User: Which surface of the target, a RelE/ParE family toxin from a Capnocytophaga type II toxin-antitoxin system, does this nanobody cover?

Target: MDTLKIVWLPQARIQFHEIITYWAEELESVSYVQKIREDVQRVLEILKFSPRIGRTVEDTNEEVRRVTILRNYSIFYKWVEDYHEIQIIAFWDNRNDPNKLDLSY

Starting nanobody: EVQLVESGGGLVQAGGSLRLSCAASGSILGLGLNRWYRQAPGKQRELVASIFSSDRTKYVDSVKGRFTISRDNAENTLYLQMNSLKPEDTAVYYCWDLDVFLFSDDYWGQGTQVTVSS

In silico complex, binder last:
């Protein structure tokens, strides 16, 4: 099967880690953290075959796409055909100040 | 790509001590949360100890006062010091790292066997 490779860029890795760390430390049970991970993995598996399911993001020359997770989080990504990659450029809590979101990767 | 590698297990008499180690192949253990789990034959994997990004620690009641979780950020190694071991502590011990859990398909290592004889 000819699938795209998922690459987490440094900003996105840090953002995902920070969000999950917050919940893992706030909650005794790991069930919510597990659910976030499962939904993220499910979306990433879909993106490997269907990279265009995310909505294009304005002012990114149609290069950046967005998929929402659990209403509260977004995965911002690029489909980089030359490298056969889906590059995850941000993992975002949709309740944060949108002016702090940096999609210039 | 990244795999956790546990070591330091073995056979020990009740009352004895062991120190378990965990390292990540090809990557650094995460900045946040690390844990130790254990699984006895025929039982579900259970949480043993957690160390948080603040270095605060938390333990299941059955090991409090006997086990100590720690890590060495310079060596990227997680430890579990196990003292006053009991036959009930017999299990395969697994480390867990939040970063590996989030970014790897296979987030468990093979574990290290601890066997405590009476």
């Amino acid at each position: 099967m000819d699938t795209l490779k998922i690459v987490w860029l440094p900003q996105a890795r840090i953002q995902f880690h920070e969000i999950i760390t917050y919940w893992a430390e706030e909650l005794e049970s790991v069930s919510y953290v597990q659910k976030i991970r499962e939904d993220v993995q499910r979306v990433l598996e879909i993106l490997k075959f269907s990279p265009r399911i995310g909505r294009t993001v304005e002012d990114t020359n149609e290069e950046v796409r967005r998929v929402t997770i659990l209403r509260n989080y977004s995965i911002f990504y690029k489909w980089v055909e030359d490298y056969h990659e889906i590059q995850i450029i941000a993992f975002w809590d949709n309740r944060n100040d949108p002016n702090k979101l940096d999609l210039s990767y | 790509e990244v795999q956790l590698v546990e070591s330091g297990g073995g056979l020990v008499q009740a009352g004895g001590s062991l120190r378990l180690s965990c390292a990540a192949s090809g990557s650094i253990l995460g900045l946040g949360l690390n844990r130790w789990y254990r699984q006895a034959p025929g039982k579900q994997r259970e949480l043993v100890a957690s160390i948080f990004s603040s270095d605060r620690t938390k333990y299941v009641d059955s090991v409090k006062g006997r086990f100590t979780i720690s890590r060495d950020n310079a060596e990227n190694t997680l430890y579990l010091q196990m003292n006053s071991l009991k036959p009930e502590d017999t299990a395969v011990y697994y480390c867990w790292d939040l970063d590996v859990f989030l970014f790897s398909d296979d987030y468990w290592g093979q574990g290290t066997q601890v066997t405590v004889s009476s």

Expert: A mostly helical face. The nanobody's CDR3 loop lies over target Trp8, Phe16, Ile20 and Val33 and their polar neighbors, including Arg13, His17 and Arg37, while CDR2 meets the acidic Glu25 and Glu28. Numbering is sequential along each chain, not by an antibody scheme. All structures and effects here are computed predictions, with no binding measured.

User: Binder Asp99 forms a salt bridge with target Arg13 and rests against His17. What is expected from isoleucine in place of Asp99?

Expert: Binding is likely comparable to the start, which remains the baseline, the best design so far. Ile99 keeps the His17 contact, and binder Leu33 picks up target Ala24 and Glu25. The salt bridge appears dispensable.

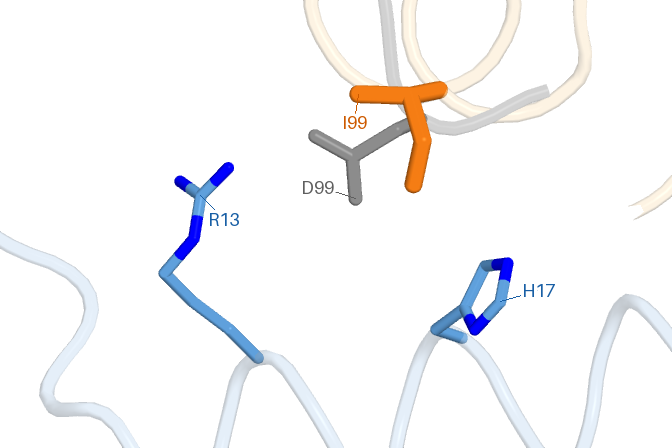
Isoleucine in place of Asp99 near target Arg13 and His17, with the old side chain gray, the new orange and target residues blue. In every panel, a dashed line is a polar contact in that particular model; the text goes by what most predictions agree on, which may be fewer bonds.

User: Binder Phe103 nestles against target Trp8, Arg13 and Phe16, and binder Ser104 has a backbone hydrogen bond to target Arg37. True or false: methionine in place of Phe103, with glutamine in place of Ser104, weakens binding.

Expert: True, the mutant is predicted to bind less tightly, and it cannot be placed reliably. Losing the aromatic ring may matter, though either swap could be responsible.

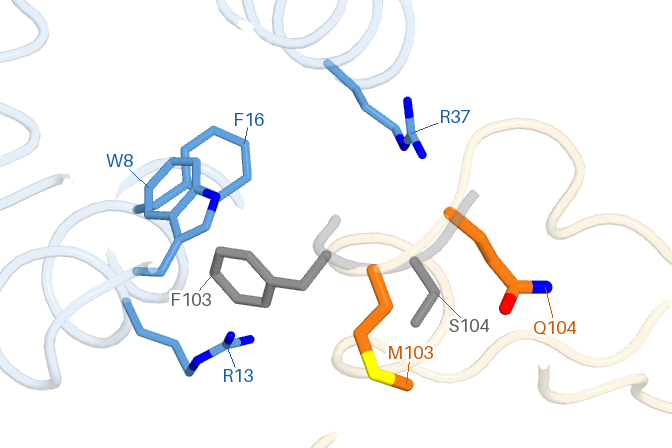
Methionine in place of Phe103 and glutamine in place of Ser104, with target Trp8, Arg13, Phe16 and Arg37.

User: Binder Lys58 pairs with target Glu28, while binder Phe101 lies along target Val33, Gln34 and Arg37. Up, down or flat for serine in place of Lys58 plus glutamine in place of Phe101?

Expert: Down, in the prediction, with no dependable pose. A salt bridge and a broad nonpolar surface are removed together, so their costs cannot be separated.

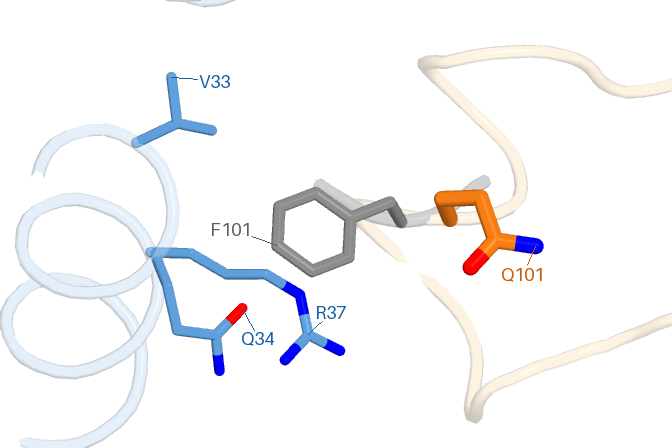
Glutamine in place of Phe101, with target Val33, Gln34 and Arg37.

User: Binder Phe52 leans on target Glu25. Is lysine in place of Phe52 deleterious?

Expert: No, it is modelled as neutral, and the baseline stays. Lys52 also lies against Glu25, its long carbon chain perhaps standing in for the ring.

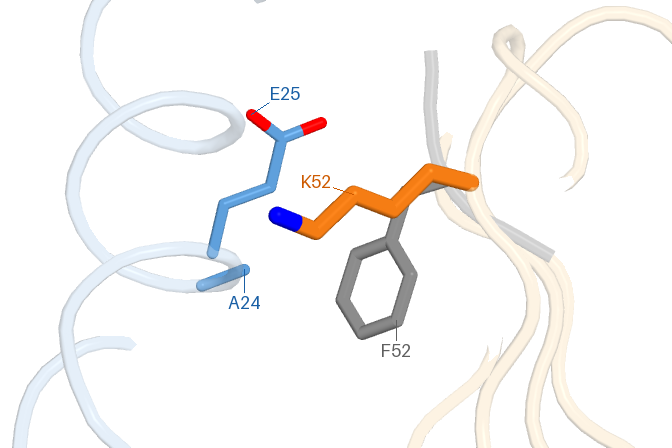
Lysine in place of Phe52, beside target Ala24 and Glu25.

User: Binder Ser53 hydrogen-bonds to target Glu25, which binder Arg56 only grazes. With arginine in place of Ser53 and aspartate in place of Arg56, does the nanobody hold on differently?

Expert: Not really; predicted binding is about the same, so neither is kept. Arg53 forms a salt bridge with target Glu18, and Asp56 finds no lasting partner. The new pairing may offset the lost hydrogen bonds.

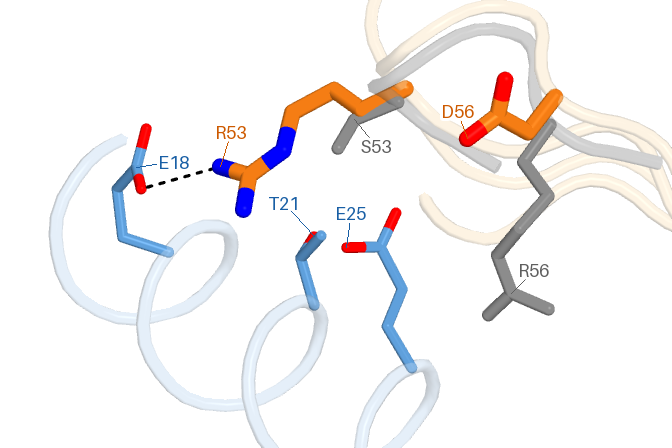
Arginine in place of Ser53 and aspartate in place of Arg56, with target Glu18, Thr21 and Glu25.

User: Assume lysine in place of Phe52, next to target Glu25, comes with glutamine in place of Asp99, which contacts target Arg13 and His17. Is binding predicted to drop?

Expert: No, it is predicted to rise, and this mutant becomes the baseline. Lys52 touches Glu25 and hydrogen-bonds to its backbone; Gln99 keeps His17 without the salt bridge. Since Lys52 alone is neutral, the gain probably involves Gln99, by itself or in combination.

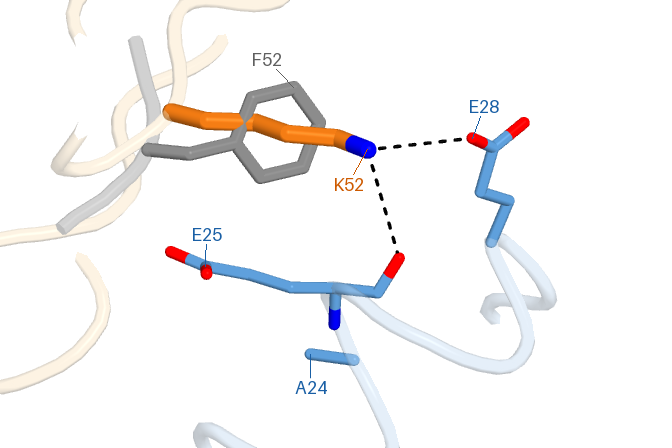
Lysine in place of Phe52, with target Ala24, Glu25 and Glu28.

User: Binder Phe101 touches target Val33, Gln34 and Arg37, with a backbone hydrogen bond to that arginine. What is expected from tyrosine in place of Phe101?

Expert: Binding is likely improved, and the swap is carried forward. Tyr101 keeps the packing and hydrogen bond at Arg37, while binder Tyr107 loses a hydrogen bond to Gln34. A more polar ring may suit this partly charged surface, but the contacts do not explain the predicted gain.

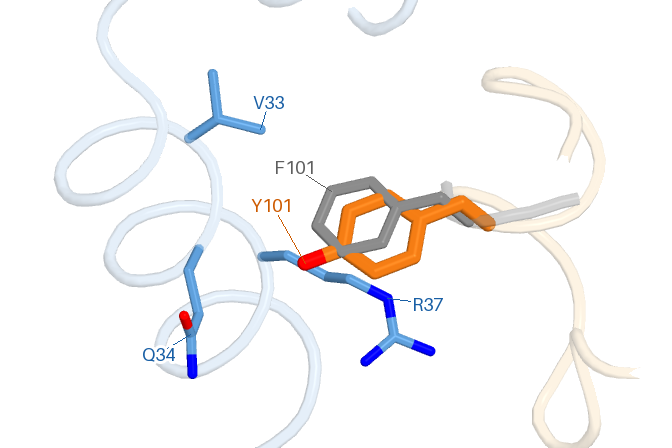
Tyrosine in place of Phe101, with target Val33, Gln34 and Arg37.

User: Binder Lys52 now engages target Glu25 and forms a salt bridge with Glu28; binder Ser53 hydrogen-bonds to Glu25. True or false: phenylalanine in place of Lys52, with lysine in place of Ser53, weakens binding.

Expert: False; predicted binding is tighter, and both join the baseline. Phe52 spreads across target Ala24, Glu25 and Glu28, and Lys53 reaches target Thr21. Binder Ser54 takes over hydrogen bonding to Glu25, and binder Arg35 meets target Val30. The loop seems to seat better, though neither swap can be credited alone.

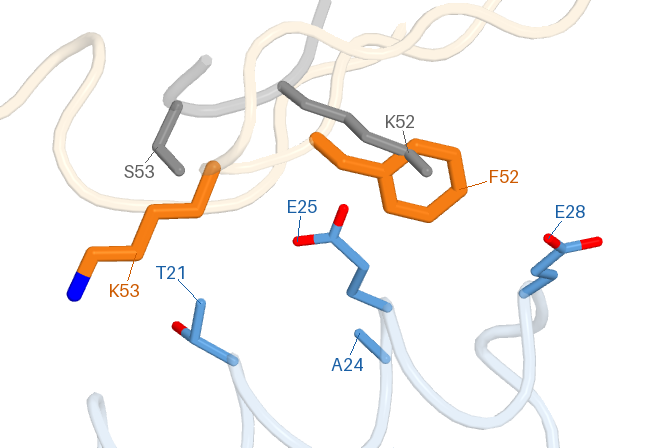
Phenylalanine in place of Lys52 and lysine in place of Ser53, with target Thr21, Ala24, Glu25 and Glu28.

User: Binder Leu98 sits against target His17, Ile20 and Thr21, and binder Ser104 has its backbone bond to target Arg37. Up, down or flat for isoleucine in place of Leu98 plus valine in place of Ser104?

Expert: Sharply down, as computed, and no trustworthy pose emerges. Both new side chains branch next to the backbone, which might distort CDR3.

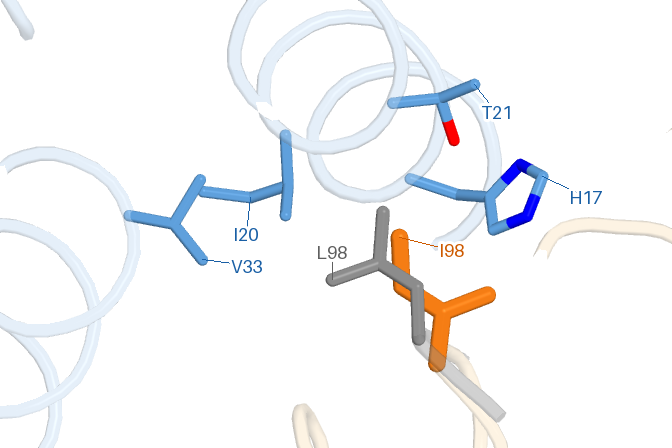
Isoleucine in place of Leu98, with target His17, Ile20, Thr21 and Val33.

User: Binder Tyr101 contacts target Val33 and Arg37, and binder Leu102 fits against target Phe16, His17 and Ile20. Is proline in place of Tyr101, with arginine in place of Leu102, deleterious?

Expert: Yes, severely so in the prediction, leaving the pose uncertain. Proline constrains the backbone and arginine brings charge to a largely nonpolar patch; either could spoil the fit.

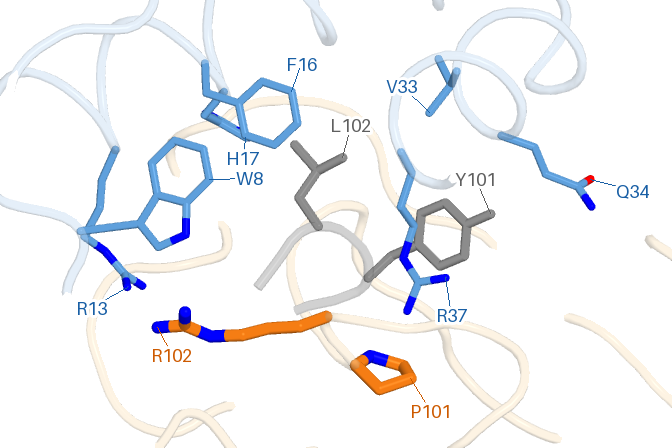
Proline in place of Tyr101 and arginine in place of Leu102, overlaid on the baseline pose near target Phe16, His17, Val33 and Arg37.

User: Binder Leu33 only brushes target Ala24 and Val30. With valine in place of Leu33, does the hold change?

Expert: Yes, it is predicted to loosen greatly. Val33 still skims Ala24, so the contacts hardly account for the loss. Leucine may help support the binding loops.

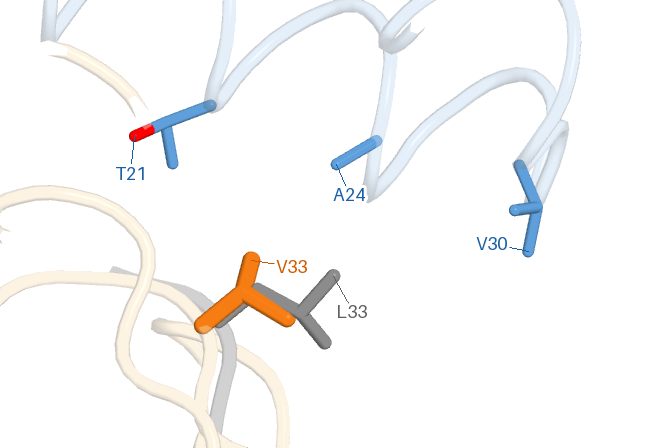
Valine in place of Leu33, with target Thr21, Ala24 and Val30.

User: Binder Leu31 lightly touches target His17, and binder Lys53 rests on target Thr21. Assume aspartate in place of Leu31 and serine in place of Lys53. Is binding predicted to drop?

Expert: Yes, it is predicted to drop steeply, with no reliable placement. Serine is tolerated at 53 in earlier baselines, which casts suspicion on the charge at 31, though the swaps are not separated.

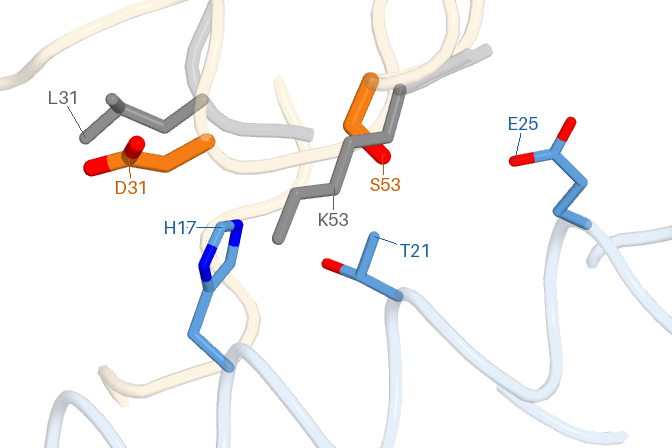
Aspartate in place of Leu31 and serine in place of Lys53, overlaid on the baseline pose near target His17, Thr21 and Glu25.

User: What is expected from proline in place of Leu31, at the edge of target His17, with leucine in place of Phe103, which contacts target Trp8, Arg13 and Phe16?

Expert: Binding is expected to be badly impaired. Pro31 gains a backbone hydrogen bond with His17, but Leu103 makes no stable contact. Binder Leu102 picks up target Val33 and Arg37, while CDR2 loses some packing. The interface may be rearranging around the missing ring, though proline could contribute.

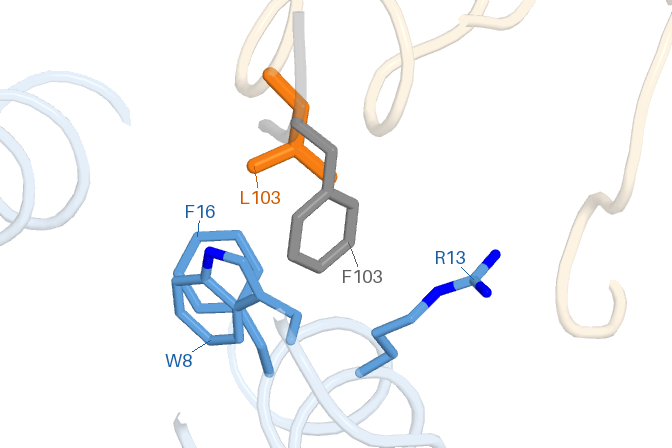
Leucine in place of Phe103, with target Trp8, Arg13 and Phe16.

User: Binder Leu102 touches target Phe16, His17 and Ile20. True or false: methionine in place of Leu102 weakens binding.

Expert: True, modelled binding is less tight. Met102 keeps Phe16 and Ile20 but trades His17 for target Arg37. Binder Leu98 also loses His17, and binder Tyr101 loses target Val33. Leucine's shape seems to matter beyond its hydrophobicity.

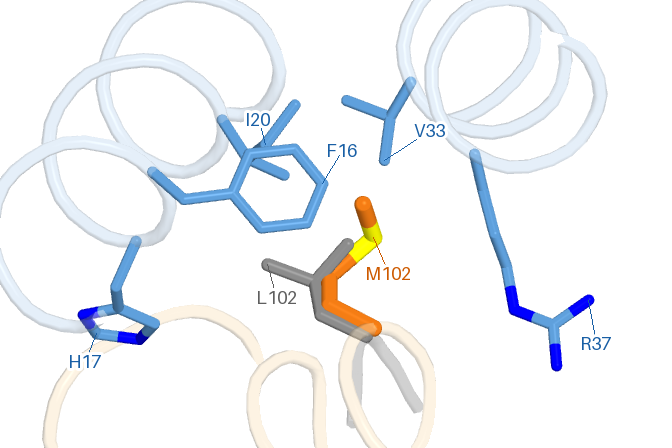
Methionine in place of Leu102, with target Phe16, His17, Ile20, Val33 and Arg37.

User: In this baseline, binder Arg56 forms salt bridges with target Glu25 and Glu28. Up, down or flat for phenylalanine in place of Arg56?

Expert: Far down, by prediction. Phe56 finds no steady partner, and packing against target Thr21, Ala24 and Val30 is lost. Charge pairing probably matters here. The earlier mutant with Asp56 may escape this penalty because Arg56 is scarcely engaged in the starting design, or because Arg53 compensates.

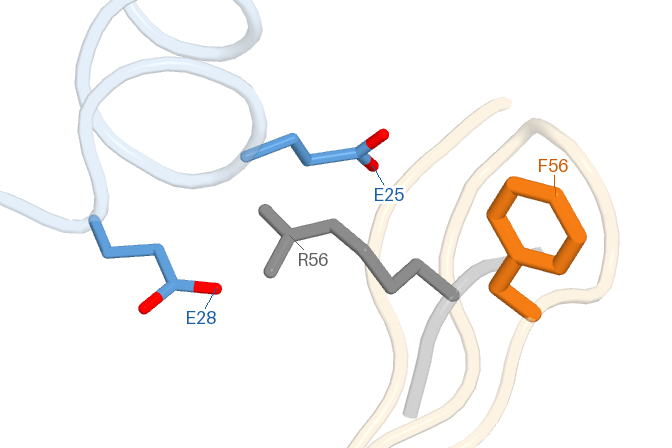
Phenylalanine in place of Arg56, with target Glu25 and Glu28.

User: Returning to the binder ring against target Trp8, Arg13 and Phe16, is leucine in place of Phe103 deleterious by itself?

Expert: Yes, the predicted loss is large, and the nanobody has no well-defined pose. This isolates the swap, and suggests that a smaller aliphatic side chain cannot replace a flat ring against these aromatic residues and the arginine.

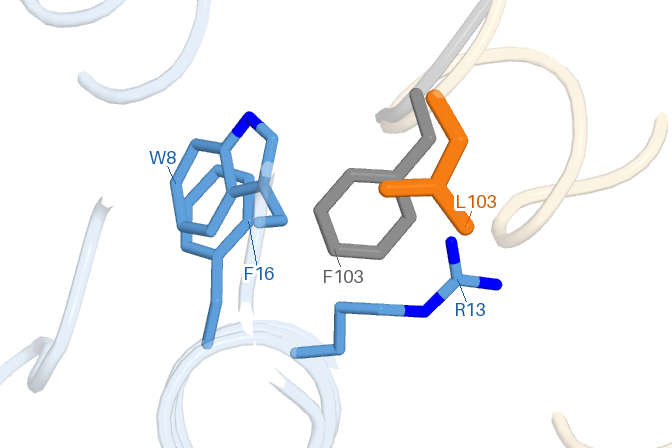
Leucine in place of Phe103, beside target Trp8, Arg13 and Phe16.

User: Suppose leucine in place of Phe103 comes with phenylalanine in place of Tyr101, which touches target Val33 and Arg37. Does the hold differ from the baseline's?

Expert: Yes, the computed hold is far weaker. The pose shifts, Phe101 lies against target Val30, Val33 and Gln34, and Leu103 has no consistent contact. Leu103 alone is enough for a large loss, and Phe101 evidently does not rescue it.

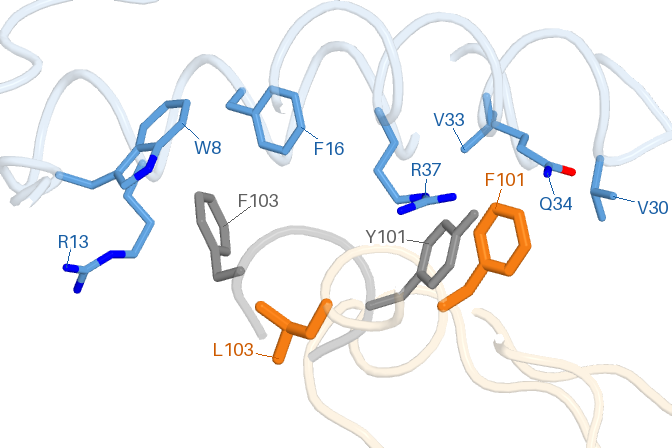
Phenylalanine in place of Tyr101 and leucine in place of Phe103, with target Trp8, Phe16, Val30, Val33 and Gln34.

User: Binder Gln99 rests against target His17, which binder Leu31 just reaches. Assume lysine in place of Leu31 and glycine in place of Gln99. Is binding predicted to drop?

Expert: Yes, a large drop is predicted, with the placement unresolved. Glycine may make CDR3 too flexible, or position 31 may need its leucine; this mutant cannot distinguish the two.

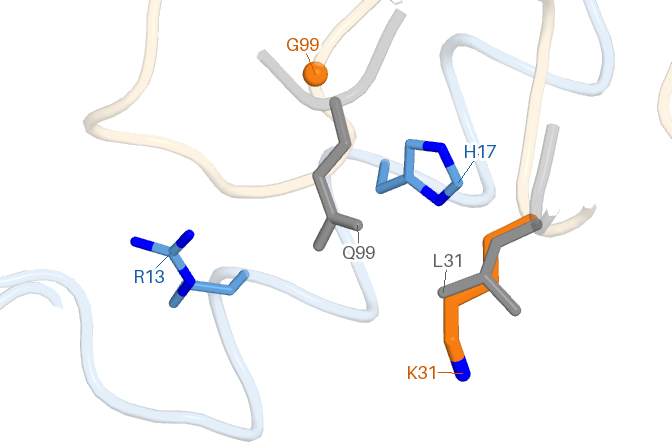
Lysine in place of Leu31 and glycine in place of Gln99, overlaid on the baseline pose near target Arg13 and His17.

User: Which design comes out best overall?

Expert: The one with lysine in place of Ser53, glutamine in place of Asp99 and tyrosine in place of Phe101, with position 52 back to phenylalanine. Its predicted binding is far better than the start's, with moderate confidence in the modelled interface.

Final nanobody: EVQLVESGGGLVQAGGSLRLSCAASGSILGLGLNRWYRQAPGKQRELVASIFKSDRTKYVDSVKGRFTISRDNAENTLYLQMNSLKPEDTAVYYCWDLQVYLFSDDYWGQGTQVTVSS

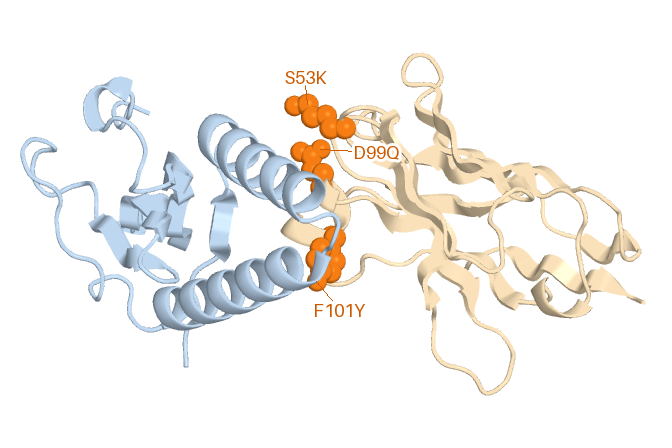
The whole final complex, with the target pale blue, the binder pale orange and side chains that differ from the start as orange spheres.

User: What does this target want from a binder?

Expert: The predictions favor a closely fitted, hydrophobic CDR3: aromatic Phe103 against target Trp8, Arg13 and Phe16, leucines at 98 and 102 around target His17 and Ile20, and tyrosine at 101 along target Val33 and Arg37. Backbone hydrogen bonds from binder 101 and 104 also engage that arginine. Position 99 needs no negative charge, and glutamine serves well.

At target Glu25 and Glu28, they favor a CDR2 offering positive charge and hydrogen bonds, through Arg56, Lys58 and Ser54, with Phe52 alongside and Lys53 against target Thr21.

The clearest things to avoid in this binder are leucine at 103, methionine at 102, phenylalanine at 56 and valine at 33, each unfavorable alone. Replacing Leu31, Lys58, Leu98 or Ser104 also looks risky, though that evidence comes only from paired swaps. Even a conservative swap at a residue that hardly meets the target can carry a large predicted cost.